The target was ribosome-binding factor A from Zavarzinella.

Target sequence: MSRRHSFRRSAPRTPPSDSSRFGPPKQPADRKTLQLCAQVKDALVWAHGSVTKDERLATCTVEAVEPLPGGNRLLVRIGVPPDVSATDVAAALAAAGPTLRLEVAQAITRRKAPELVYLPVPGR

Starting nanobody, numbered sequentially along the chain: EVQLVESGGGLVQAGGSLRLSCVASGITFKDFLLAWYRQPPGNERDWVATIYDETTLYADSVKGRFTVSRDNAKNTLYLQMNSLEPEDTATYYCWDPERNIWGQGTLVTVSS

Computed backbone of the complex, before any changes:
């Protein structure tokens, strides 16, 4: 019982990126890390529009959450609408960072949330 | 205090190549995420490429033409730009997302 994950689960095949027929370089294969990234993404989808006071963040999308090297850090790709400044979004995310990190920690029921590094990118 | 300084910009004809450098000072690179952004004249700053660990990510508009790399011993991020097009004309910035620190930029002009 302590290992509800002792039973092996099929990992998805490496999905193709929209720029490569064979998909991205190998990794991240750690199931626990992928689960964390998915949980953080779900929390951020809810929080960035609901909890922050900056209307520009509400128009952005959470595109992806991926692990970063150096432990307990996650990259968050934020889709920015074409009429919104990526620089302004970066500043807004820096200002909202502590609030967003707290909301993430509460949503994933962890005492210590991973550090979140935001990367504004063109939205889809 | 951390500072990022870009260099290597200039005027180049379409189809040409340039290599940009971004030198970090005030910190030693190790496992840091760095990114290239560009601001075309009169437009917003847009993402170009990011490198962390062994992973590189590229905007669709530059994939296959641009290559990001780094030299941790020199605290330097590189952007190799090949097959340049007039649409690549912009001020190019490097950015440290963790510290929210931008360089001052280097201008690339691609002429027809």

All structures and outcomes came from comparing computed predictions of the interface, and none was measured.

## Design 1: A35->L and Y52->S

Grafting A35->L and Y52->S onto the starting nanobody, the first reference, greatly loosened its predicted grip. In CDR2, Y52 had hydrogen-bonded to target E66 and lain against target L68, P69 and L75, while A35 in CDR1 had only grazed target L119. The variant could not be placed reliably. Losing the aromatic ring was a plausible cause, although crowding by the new leucine could not be excluded.

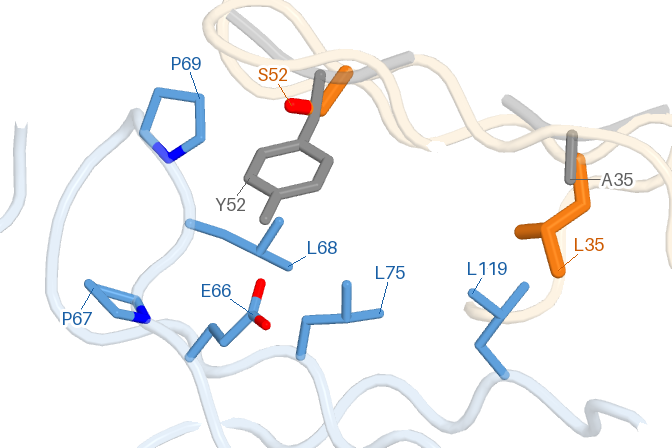
Y52->S and A35->L laid onto the earlier pose near target E66, L68, P69, L75 and L119, with old side chains gray, new ones orange and target residues blue. The close-ups each come from a single predicted structure, whose polar contacts are dashed; the description keeps to bonds found in a majority of the models.

## Design 2: L33->V

Applied to the starting binder, L33->V was predicted to be neutral for binding and was not kept. This CDR1 residue still met target L68 and L75 and added V117. However, binder Y37 and W47 lost their packing against target L119, and binder Y52 left target P69, perhaps offsetting the gain.

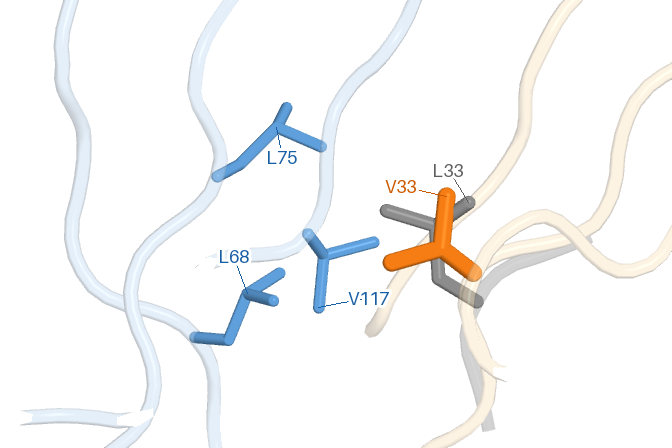
L33->V beside target L68, L75 and V117.

## Design 3: D53->G and N100->M

Given D53->G and N100->M, binding was expected to improve, and this design became the reference. In CDR3, asparagine had only brushed a target helix, whereas methionine settled against its A90 and A94. A flexible, nonpolar chain plausibly suited those alanine methyl groups. In CDR2, glycine removed a charge and most of the aspartate's contact with target P69, which binder Y52 also left. Neither mutation could be credited alone.

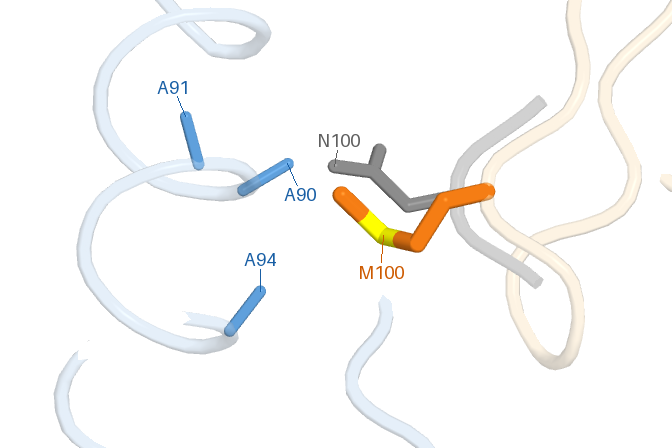
N100->M beside target A90, A91 and A94.

## Design 4: T50->V and T55->W

Adding T50->V and T55->W to the reference weakened its modelled hold. Both lay in CDR2. Tryptophan turned a glancing contact with target K26 into packing against K26, L68, P69 and L75, but valine largely withdrew from target L119. Binder Y52 switched its hydrogen bond from target E66 to R73, and binder L33 and E44 lost their respective contacts with target L75 and S85. The new contacts apparently failed to repay these disturbances.

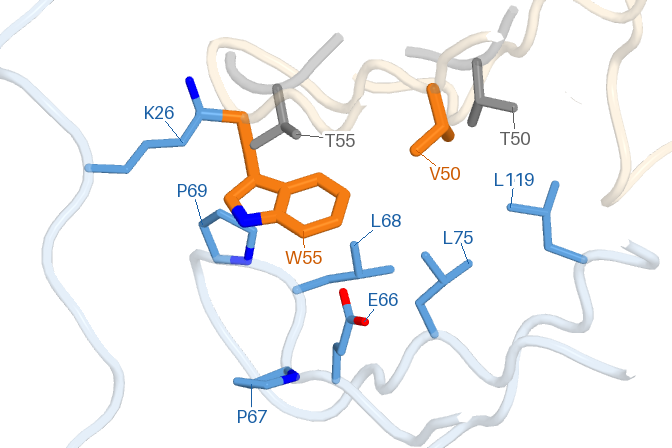
T55->W and T50->V among target K26, E66, L68, P69, L75 and L119.

## Design 5: P97->F and M100->T

The CDR3 mutations P97->F and M100->T were predicted to be severely detrimental to binding. Proline had rested on target V117 and methionine on target A90 and A94, but the variant gave no dependable arrangement. Phenylalanine may have been too large for its site, threonine too short to reach the helix, or both.

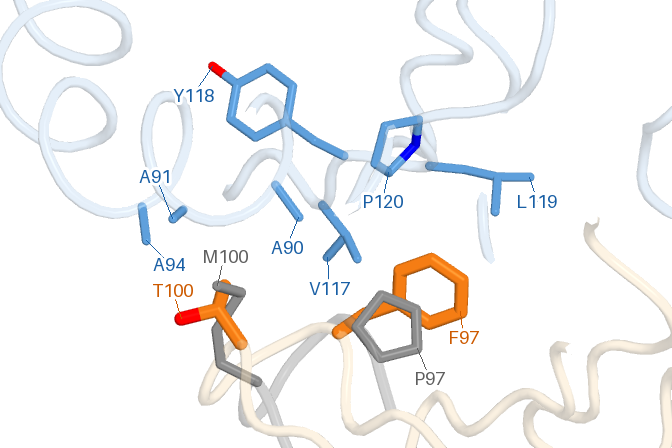
P97->F and M100->T with target A90, A94 and V117 to P120.

## Design 6: F29->L and P97->V

With F29->L and P97->V, expected binding was diminished. Position 29 in CDR1 made no lasting target contact with either side chain. Valine at 97 met target V117 as proline had, yet binder L33 lost its packing with target L75, and binder E98 with target R73. The branched valine may have shifted its neighbours, though an indirect effect of position 29 remained possible.

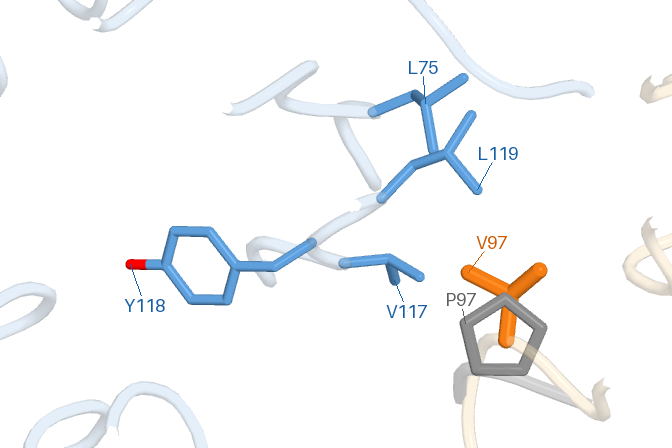
P97->V near target L75, V117, Y118 and L119.

## Design 7: L33->I and T55->I

Introducing L33->I and T55->I left the predicted grip essentially unchanged, and the reference stood. Isoleucine at 33 kept target L75 but lost L68, while position 55 gave up its faint touch on target K26. As with valine, position 33 seemed tolerant of a differently shaped aliphatic side chain.

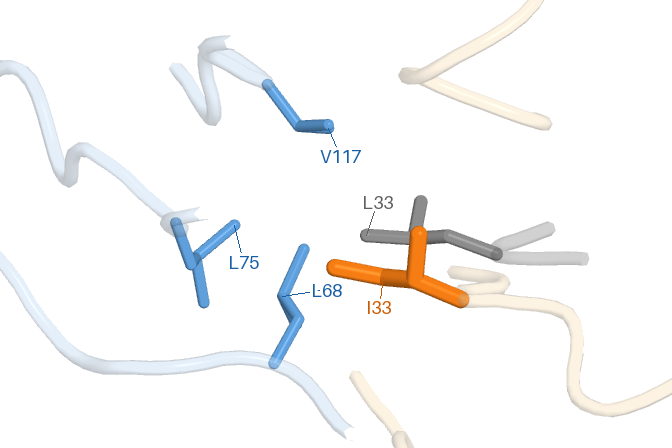
L33->I beside target L68, L75 and V117.

## Design 8: P97->A

Applied alone, P97->A was predicted to benefit binding, and it was carried into the reference. Alanine only skimmed target V117 and Y118, so tighter local packing did not explain the gain. Elsewhere, binder Y37 reached target A86, binder R45 hydrogen-bonded to target T87, and binder Y52 regained target P69, while binder L33, E44 and E98 gave up some contact. Removing the rigid proline ring may have let the nanobody settle more favorably.

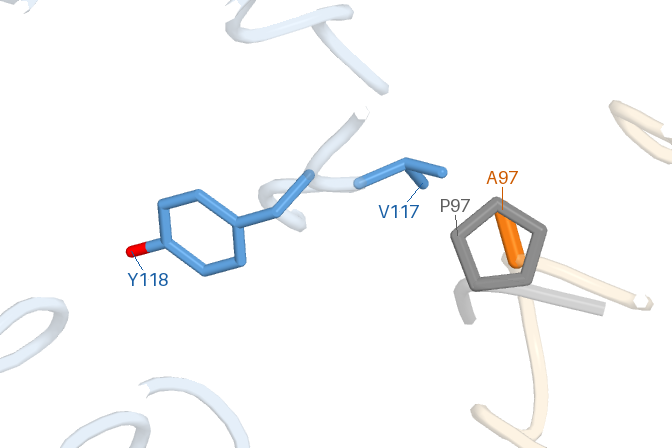
P97->A near target V117 and Y118, with the old binder laid onto the new pose.

## Design 9: L33->V and M100->N

Given L33->V and M100->N, computed binding was about the same, and neither was retained. Valine added target L68 to its contacts with L75 and V117. Asparagine kept target A90 but lost L93 and A94, and binder W95 moved from target Y118 to A90. Either gains and losses cancelled, or methionine mattered less than its contacts suggested.

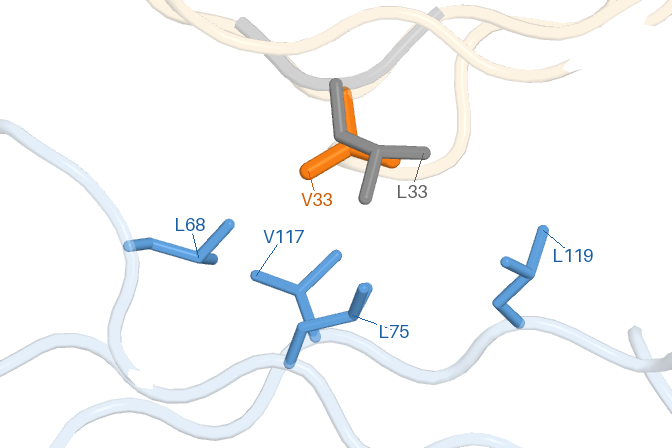
L33->V among target L68, L75, V117 and L119.

## Design 10: L33->N and G53->S

Grafting L33->N and G53->S onto the reference sharply loosened its predicted grip. Leucine had lain against target L75 and V117, with glycine just reaching target P69, and no trustworthy complex emerged after their replacement. Since valine and isoleucine had been tolerated at 33, a polar amide on this hydrophobic patch was a likely fault, but serine could have contributed.

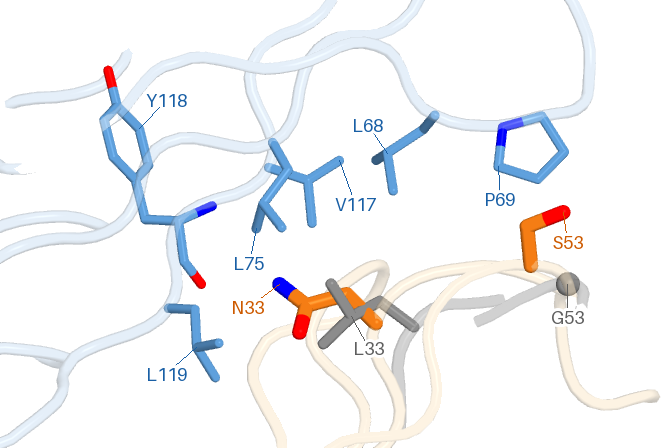
L33->N and G53->S laid onto the earlier pose near target L68, P69, L75 and V117.

## Design 11: Y52->R and T55->W

In this binder, Y52->R with T55->W was predicted to be strongly detrimental. Arginine retained target L68 and P69 but lost L75, and tryptophan merely grazed target E66 and L75. Binder D31 gained a salt bridge to target R73, while binder W95 left target Y118, L119 and P120 for A90. A charged side chain probably replaced the ring poorly, although tryptophan at 55 had also accompanied the decline in design 4.

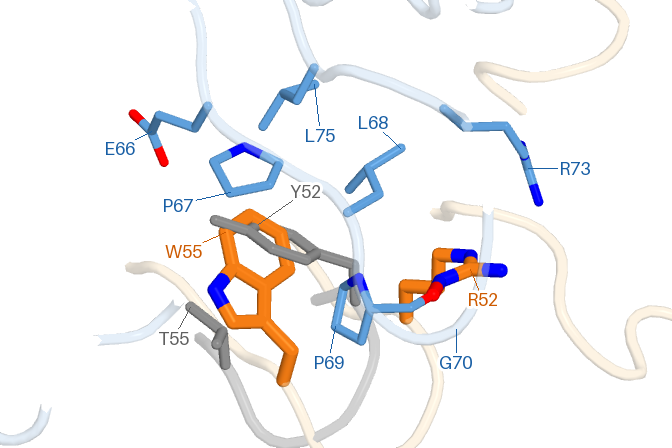
Y52->R and T55->W near target E66, L68, P69, R73 and L75.

## Design 12: W95->Y and E98->D

With W95->Y and E98->D in CDR3, improved binding was expected, and the pair entered the reference. Aspartate preserved the salt bridge to target R73 and the packing against V117, but no longer sat close to the negative charge of target E115. Tyrosine gave up the tryptophan's packing along target Y118 to P120, only brushing A90 and Y118. Meanwhile, binder L33 gained target L68 and binder Y37 gained target L119. Reduced repulsion was a reasonable explanation, but it could not be separated from the effect of the smaller ring.

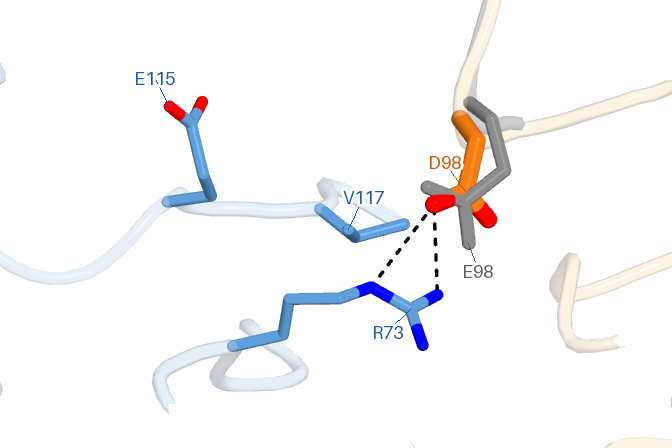
E98->D with target R73, E115 and V117.

## Design 13: A97->Y

Placing A97->Y in the reference greatly weakened its modelled hold. Alanine had lightly touched target V117 and Y118, whereas the tyrosine variant found no reliable placement. This single mutation supported the suspicion raised by phenylalanine and valine, that there was little room beside the target strand.

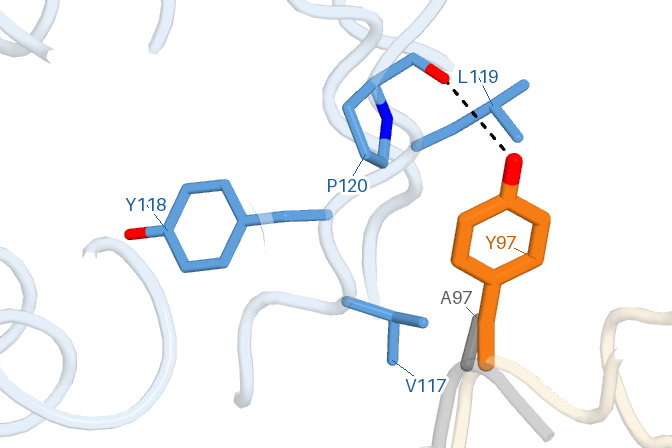
A97->Y beside target V117, Y118, L119 and P120.

## Design 14: T50->M and Y52->M

Applied together, T50->M and Y52->M were predicted to harm binding. Methionine at 50 kept contact with target L119, which binder W47 also reached. Methionine at 52 met target L68, P69 and R73 but lost L75 and the hydrogen bond to E66. Nonpolar contact alone seemed an incomplete substitute for tyrosine, though position 50 may have shared the blame.

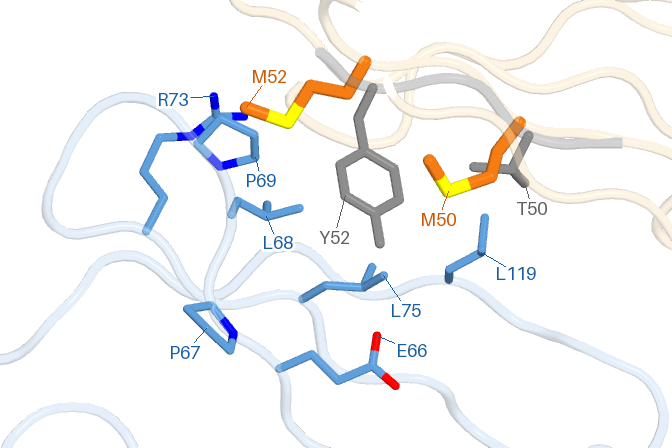
Y52->M and T50->M among target E66, L68, P69, R73, L75 and L119.

## Design 15: Y52->I and G53->F

Given Y52->I and G53->F, expected binding declined. Phenylalanine rested against target P69, and isoleucine against target F22 and L68. Position 52 again lost target L75 and the hydrogen bond to E66, and the added hydrophobic contacts apparently did not compensate.

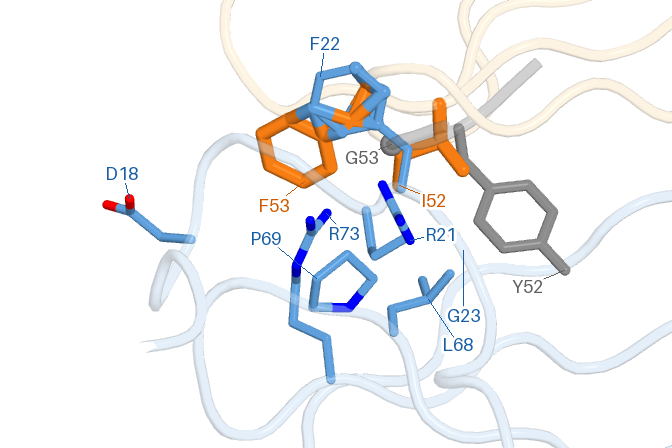
Y52->I and G53->F near target F22, L68, P69 and R73.

## Design 16: Y52->D

Grafting Y52->D alone onto the reference loosened its predicted grip. Aspartate packed only against target P69, giving up L68, L75 and the hydrogen bond to E66, and binder T50 lost target L119. A short, negative side chain presumably suited neither the leucines nor the nearby glutamate.

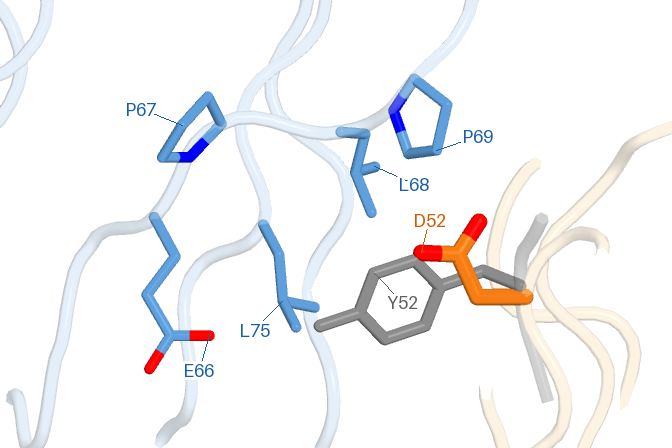
Y52->D beside target E66, L68, P69 and L75.

## The final design

Design 12 was the best overall, with predicted binding far better than at the start. It carried D53->G, W95->Y, P97->A, E98->D and N100->M.

Final sequence: EVQLVESGGGLVQAGGSLRLSCVASGITFKDFLLAWYRQPPGNERDWVATIYGETTLYADSVKGRFTVSRDNAKNTLYLQMNSLEPEDTATYYCYDADRMIWGQGTLVTVSS

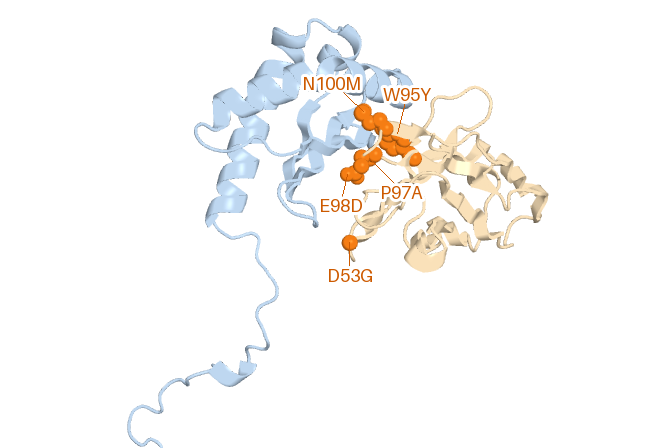
The whole final complex, with the target pale blue, the binder pale orange and side chains that differ from the start as orange spheres.

In the confidently modelled final interface, the nanobody's framework supplied much of the contact. Its Y37 lay against target A86, L119 and P120 and hydrogen-bonded to the P120 backbone. Binder W47 covered target V121 and P122, and binder E44 and R45 met target S85 and T87. From the loops, D31 made a backbone hydrogen bond to target R73, and T50 met target L119. Of these binder residues, only T50 was varied, and never alone.

The predictions favored an aliphatic residue at binder position 33, against target L68, L75 and V117, and tyrosine at 52, with a ring for the target's leucines and a hydroxyl for its E66. Alanine was preferred at binder position 97. On the weaker evidence of paired mutations, they also favored glycine at 53, tyrosine at 95, a short acid at 98 that reached target R73 while avoiding E115, and possibly methionine at 100 against the target helix. They argued against aromatic bulk at 97, replacing the tyrosine at 52 and, less certainly, a polar residue at 33 or tryptophan at 55.